Side-chain substitutions in a minibinder against an MPN domain

The starting design is a 77-residue minibinder that lays its first strand alongside a strand of its target, an MPN domain-containing protein from Thermoplasmata. All structures and binding effects here are computed estimates, which only experiments could confirm.

Target: MCLKINKKVPKRERPKPGGSVRAIRKDALRLMLESSRGSLPNEFGGILRAYDGIITEVMVLPGTEQGARAALFRFSNLPSDRSVVGTVHSHPSGNYWPSGADLELFDRFGSIHLICGHPFTIDSWQAYDGRGRPRRIEVIP

Starting design: NEEEYEKAAEELRRAFEEAKAKGVDPDDIWITFGEDEAIFGYFNPKDEPVEVDIRVPAEDWGRLFREYLRLRREMRQ

Structure prediction before any mutation:
Amino acid sequence: MCLKINKKVPKRERPKPGGSVRAIRKDALRLMLESSRGSLPNEFGGILRAYDGIITEVMVLPGTEQGARAALFRFSNLPSDRSVVGTVHSHPSGNYWPSGADLELFDRFGSIHLICGHPFTIDSWQAYDGRGRPRRIEVIP
Amino acid sequence: NEEEYEKAAEELRRAFEEAKAKGVDPDDIWITFGEDEAIFGYFNPKDEPVEVDIRVPAEDWGRLFREYLRLRREMRQ
Repeated sequence: MCLKINKKVPKRERPKPGGSVRAIRKDALRLMLESSRGSLPNEFGGILRAYDGIITEVMVLPGTEQGARAALFRFSNLPSDRSVVGTVHSHPSGNYWPSGADLELFDRFGSIHLICGHPFTIDSWQAYDGRGRPRRIEVIP
Repeated sequence: NEEEYEKAAEELRRAFEEAKAKGVDPDDIWITFGEDEAIFGYFNPKDEPVEVDIRVPAEDWGRLFREYLRLRREMRQ
């Protein structure tokens, strides 16, 4: 069965899309870390959505040998709404510092970017702004 | 509960079967997790992108994601 794009059934009135990102839900962060492990040996890539400055949704892109950057470019026009705030990807080999290629990606795609790295525990990540400067965001329940 | 999870997994399997029947490339498939749901999506070669909403509590996102990865690998074979 092929379904048209449909409206979510909200539990309550939806919060304001976007905003200056200040926090991430713990369940979304856990999913990013699980996705990073599940994509090995390939990089995981994803697009982040936030509401009232809180990252609550992760669009998990297909992992390929071409890496997270290729996936992010391939999907850069979907989704295209105000809730999209940035990206996440993984470094399978372990550190969470942006490479030169990562900085090019960050410059093009939103204001907040997370890198997850081995061993993909709850502490194995770092957030960055669009210029690759470290950002602090709160993990909330 | 286990019944709710199995319903979500069955919905995901059905969505993969539909994508496969349409000749969708596994590299054109994504899944989004948020709220208490997963959204399985893909580019349809002939039409607009397709999205399927699947109710699944956040506690089961990891389990459903592992099933998603398994199904996607099978689709490549």

Binder Ile31 and Phe33 form backbone hydrogen bonds with target Val60 and Val58. On one side, binder Trp30 and Phe43 cover target Phe75 and Leu78, while binder Asp28 forms a salt bridge with target Arg74. On the other, the binder's second helix runs past target Leu31, Glu34 and Gly38. Each mutant is compared with the reference, the best design so far, and substitutions always refer to the binder.

1. Val52→Trp is predicted to destabilize the complex strongly. Neither side chain at this third-strand position makes steady contact with the target, but the salt bridge from binder Arg66 to target Glu34 disappears. The bulky indole may disturb the binder's own packing, an effect the interface contacts cannot establish.

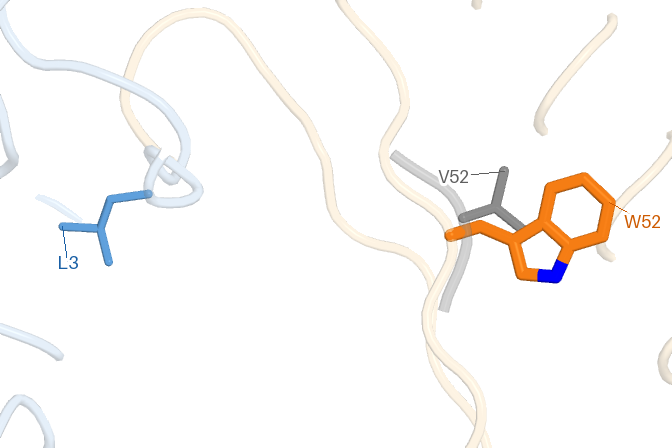
Val52→Trp near target Leu3, with the old side chain in gray, the new one in orange and target residues in blue. Throughout, dashed lines are the polar contacts of just the one model drawn; the description keeps to bonds found in a majority of the models.

2. Arg72→Trp is predicted to stabilize the complex. In the second helix, arginine rests on target Pro62 and hydrogen-bonds to the backbone of target Gly63. Tryptophan gives up that bond but lies against both residues, and binder Arg73 gains a hydrogen bond to the backbone of target Gly38. A flat ring probably suits this proline–glycine surface. The mutant becomes the reference.

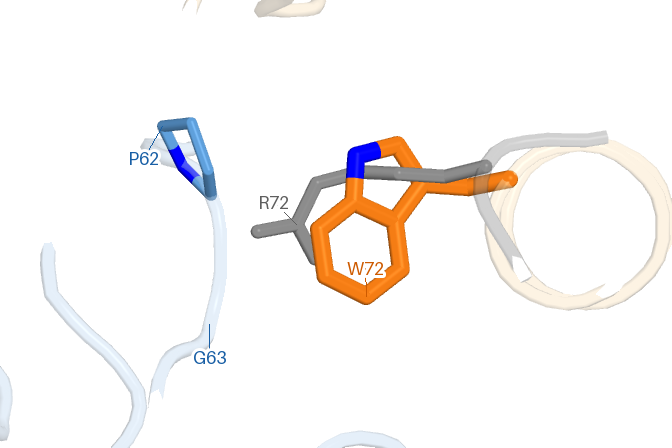
Arg72→Trp beside target Pro62 and Gly63.

3. With Pro49→Val, the prediction is a more stable complex. Proline, in the third strand, only grazes target Lys4, whereas valine reaches target Leu78. The gain may come from this nonpolar contact, or from valine's preference for strands. Val49 joins Trp72 in the reference.

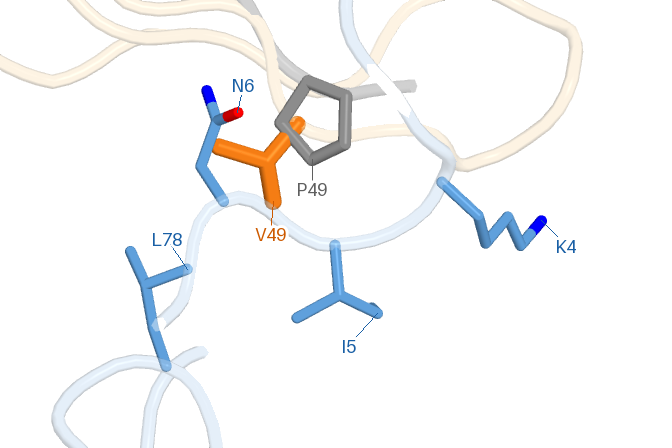
Pro49→Val with target Lys4, Ile5, Asn6 and Leu78.

4. Phe33→Tyr is predicted to destabilize the complex. Tyrosine keeps the backbone bond to target Val58 and the contact with target Leu31, and even adds one with target Val60. The contacts do not explain the loss, though a hydroxyl may be costly in such nonpolar surroundings. Phe33 stays.

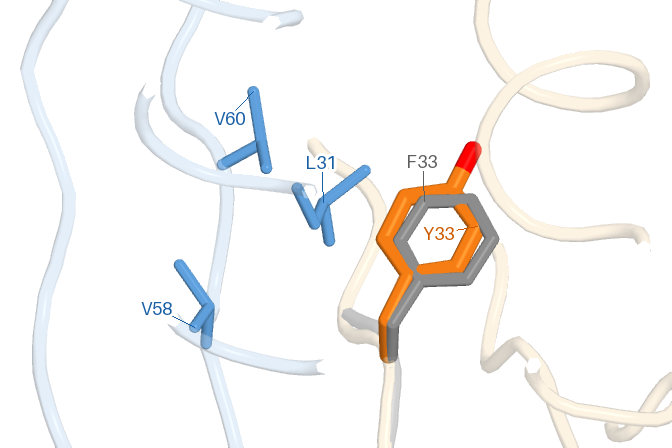
Phe33→Tyr among target Leu31, Val58 and Val60.

5. A large destabilization is predicted for Thr32→Ile. This first-strand residue still touches target Met59 and now also meets target Glu57. Elsewhere, binder Phe43 leaves target Phe75, and binder Phe65 and Arg66 both lose target Glu34. Perhaps the larger side chain, lacking a hydroxyl beside that acid, unsettles the fit on both sides of the strand.

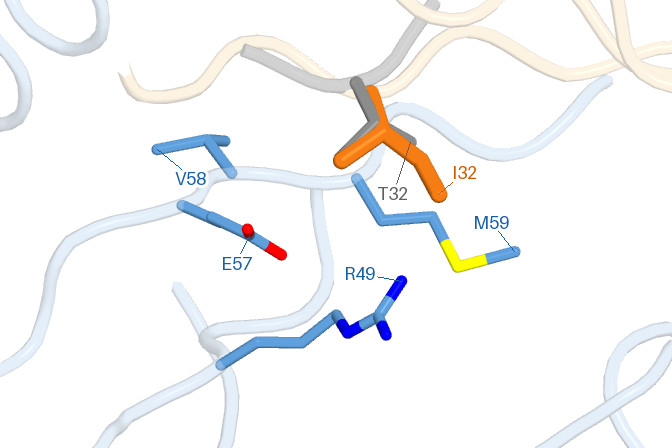
Thr32→Ile with target Arg49, Glu57, Val58 and Met59.

6. Trp72→Arg, which reverses the earlier substitution, is predicted to destabilize the complex markedly. Arginine recovers its bond to the backbone of target Gly63, while binder Arg73 loses its bond to target Gly38. Both directions of the exchange thus favor tryptophan over target Pro62, and it is retained.

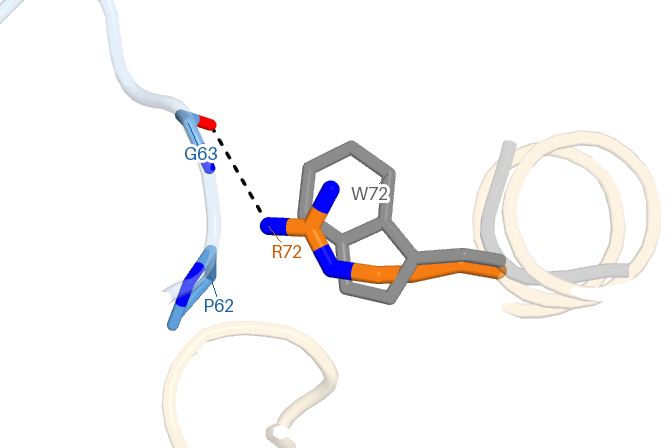
Trp72→Arg beside target Pro62 and Gly63.

7. Phe43→Tyr gives a complex predicted to be less stable. In the second strand, phenylalanine contacts target Phe75 and Leu78, but tyrosine keeps only Leu78. The binder shifts, and its second helix loses contacts with target Glu34 and Gly38. This patch seems to have little room for anything larger than phenylalanine.

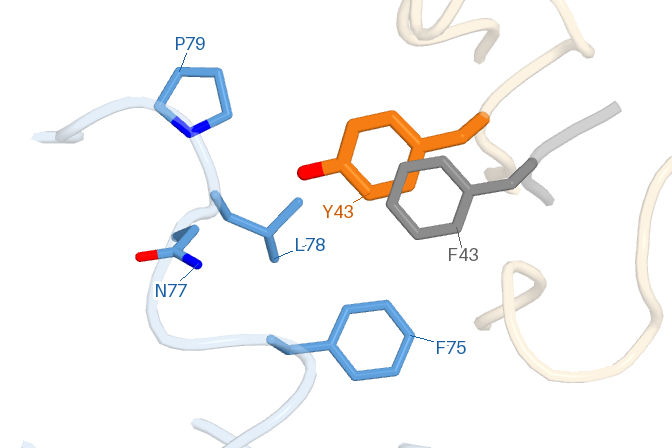
Phe43→Tyr near target Phe75, Asn77, Leu78 and Pro79.

8. Trp30→Phe is predicted to destabilize the complex. From the first strand, the indole spans target Met59, Leu61, Phe75 and Leu78, while the smaller ring reaches only Met59 and Phe75. A new salt bridge between binder Glu37 and target Lys11 apparently cannot make up for the uncovered nonpolar surface.

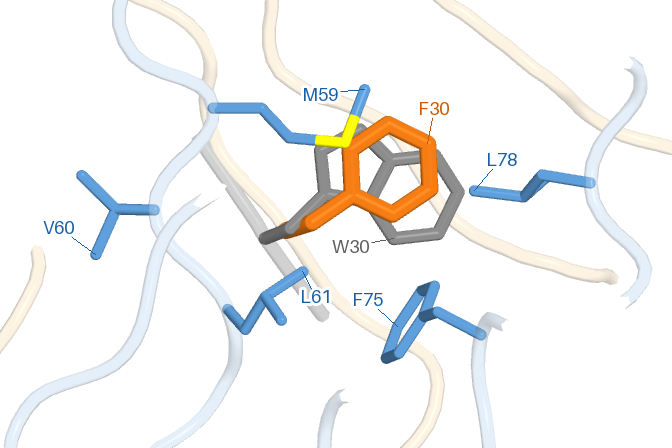
Trp30→Phe against target Met59, Leu61, Phe75 and Leu78.

9. Phe65→Ser leaves the predicted stability essentially unchanged. Phenylalanine extends from the second helix to target Leu31, Glu34, Ser35 and Val60, whereas serine only hydrogen-bonds to Ser35. Binder Phe33 and Tyr68 now contact target Val60, which may compensate. A residue with many contacts can evidently be replaceable, but with no gain the reference keeps Phe65.

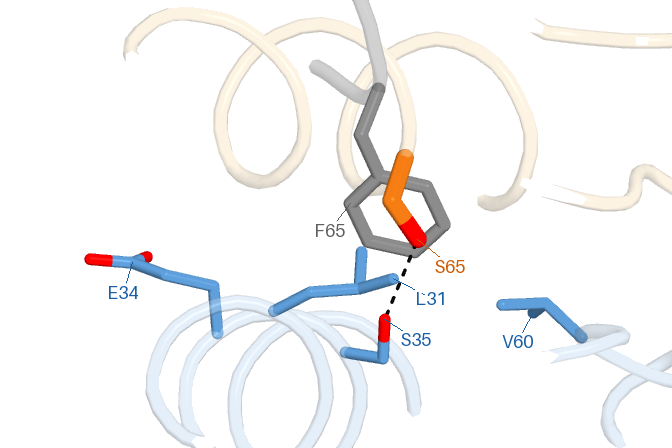
Phe65→Ser with target Leu31, Glu34, Ser35 and Val60.

10. Together, Ile29→Gln/Trp61→Gln are predicted to destabilize the complex. Position 29, in the first strand, is only loosely in touch with the target before and after. In the second helix, Trp61 lies against target Asp27, while glutamine merely brushes target Leu31. The binder moves, and its Trp30 loses target Leu78. Removing two hydrophobic side chains plausibly loosens the fit, but their effects cannot be separated.

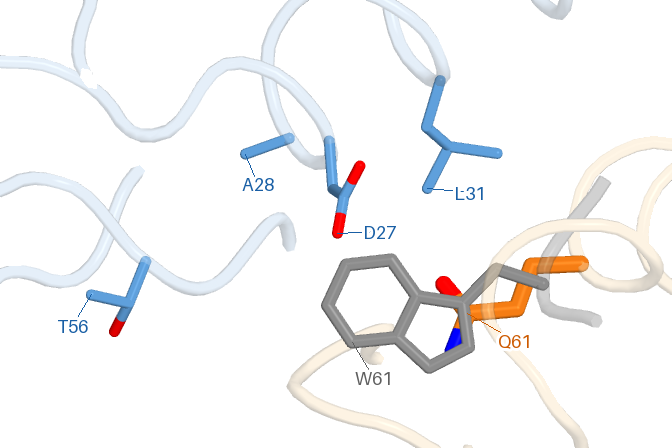
Trp61→Gln near target Asp27, Ala28, Leu31 and Thr56.

11. For Ile31→Phe/Phe43→Trp, the predicted destabilization is large. Binder Phe31 keeps the backbone bond to target Val60 but loses isoleucine's close side-chain fit against it. Binder Trp43 holds neither target Phe75 nor Leu78. Poor accommodation of the larger ring would agree with the tyrosine mutant at 43, although either substitution could be responsible.

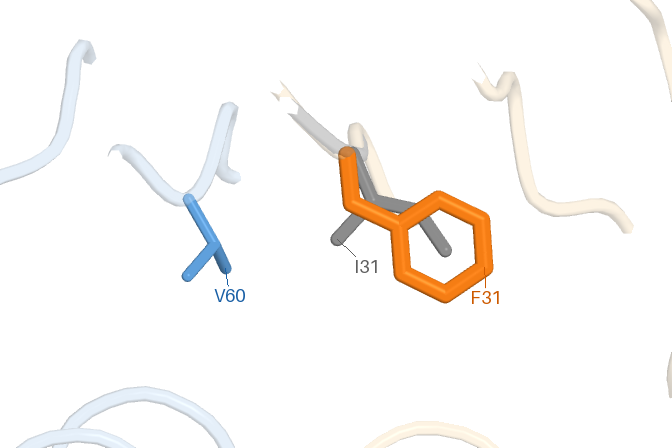
Ile31→Phe beside target Val60.

12. Glu51→Leu/Ala58→Lys is predicted to lower the stability of the complex. Leucine gives the third strand a new contact with target Ile5. In the second helix, alanine's contact with target Asp27 gives way to a lysine pressed against target Arg25. Repulsion between these positive charges is a plausible cause, though lysine is not tested alone.

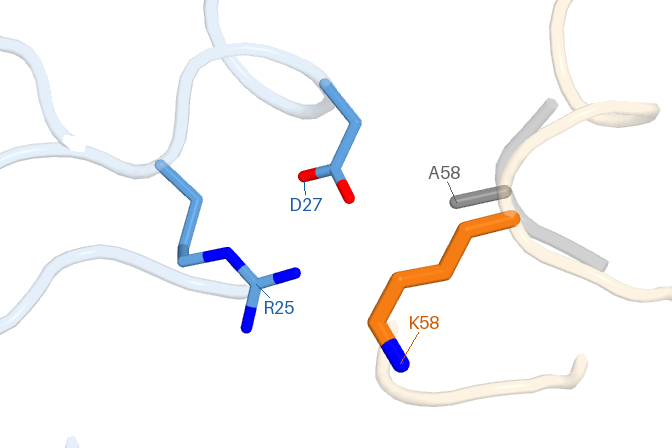
Ala58→Lys near target Arg25 and Asp27.

13. Pro26→Val/Phe33→Met is predicted to destabilize the complex severely. Local contacts change little: loop position 26 still skims target Pro62, and methionine keeps target Leu31 and the backbone bond to Val58. The second helix, however, loses contacts with target Asp27 and Glu34. Giving up a rigid proline, an aromatic ring or both may leave the binder less well organized.

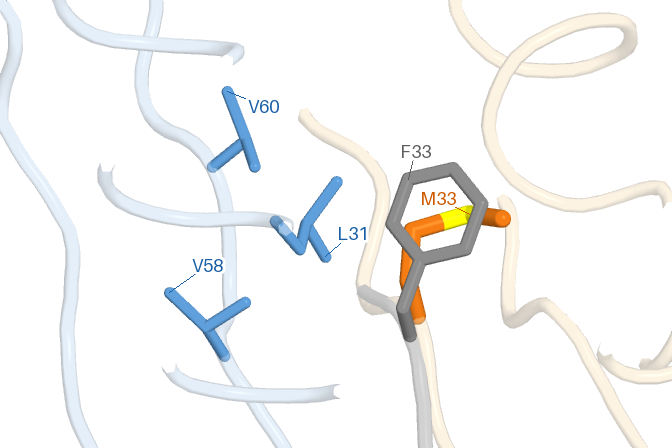
Phe33→Met among target Leu31, Val58 and Val60.

14. The prediction for Phe65→Arg is a less stable complex. Arginine hydrogen-bonds to target Ser35, as serine does, but the binder shifts, and its Leu69 and Arg73 both lose target Gly38. Since serine is tolerated, the difficulty is more likely arginine's length or charge than the missing ring.

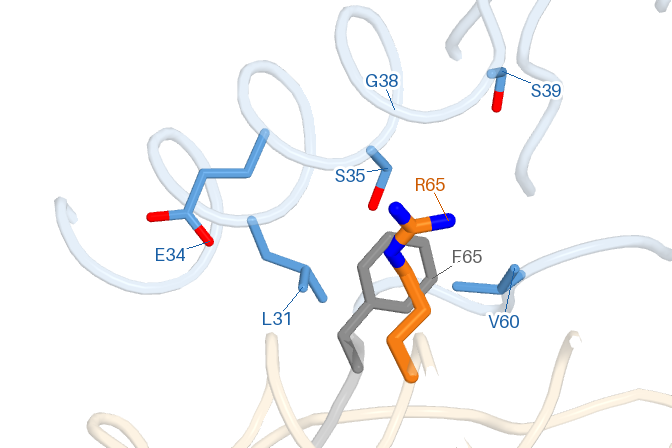
Phe65→Arg with target Leu31, Glu34, Ser35, Gly38 and Val60.

15. Arg76→Glu is predicted to have little effect on the stability of the complex. At the end of the second helix, arginine only just reaches target Thr64, and glutamate has no lasting contact. So peripheral a position appears to tolerate charge reversal. The reference keeps Arg76.

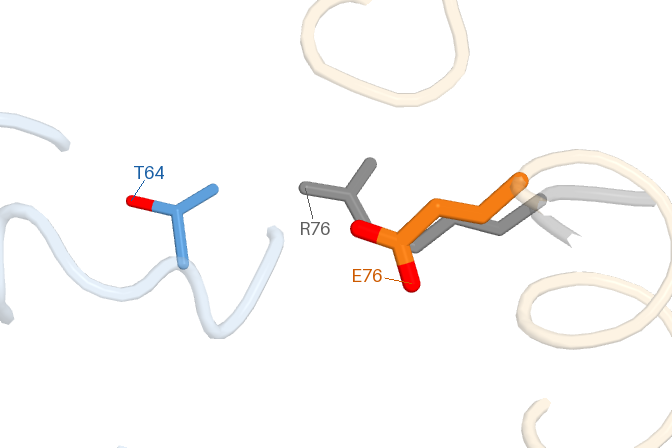
Arg76→Glu near target Thr64.

16. Glu37→Arg/Arg66→Trp is predicted to stabilize the complex. Position 37, in the second strand, loses a salt bridge to target Arg12 and makes no steady replacement. In the second helix, tryptophan trades arginine's salt bridge with target Glu34 for a hydrogen bond and lies over target Gly38. Binder Asp25 also gains a salt bridge to target Arg74. An indole may suit the open surface at glycine, but the credit belongs to the pair, and both are kept.

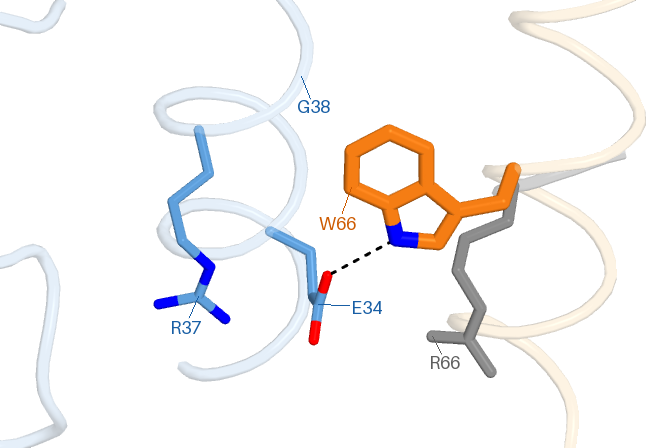
Arg66→Trp with target Glu34, Arg37 and Gly38.

The best design overall carries Glu37→Arg/Pro49→Val/Arg66→Trp/Arg72→Trp. Its complex is predicted to be far more stable than the starting one, and the interface is modelled with confidence.

Final design: NEEEYEKAAEELRRAFEEAKAKGVDPDDIWITFGEDRAIFGYFNPKDEVVEVDIRVPAEDWGRLFWEYLRLWREMRQ

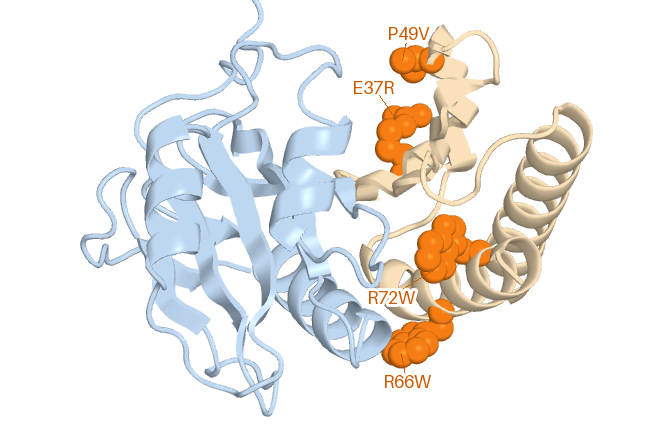
The final complex, with the target in pale blue, the binder in pale orange and side chains that differ from the start as orange spheres.

For this target, the predictions favor a strand paired with target Val58 and Val60, flanked by closely fitted nonpolar groups. Binder Trp30 and Phe43 cover target Phe75 and Leu78, Thr32 meets target Met59, and Ile31 and Phe33 lie against target Val60 and Leu31. Acidic binder residues at 25 and 28 pair with target Arg74. Along the second helix, the predictions favor tryptophan at 72 over target Pro62 and, as tested together with Arg37, at 66 over target Gly38. Valine is preferred to proline at binder position 49, although its contact with target Leu78 does not persist in the final model.

Binder position 65 accepts phenylalanine or serine, and 76 takes either charge. The predictions argue against extra bulk at binder positions 32, 43 and 52, tyrosine at 33, a smaller ring at 30, arginine at 65 and, less certainly, a positive charge facing target Arg25.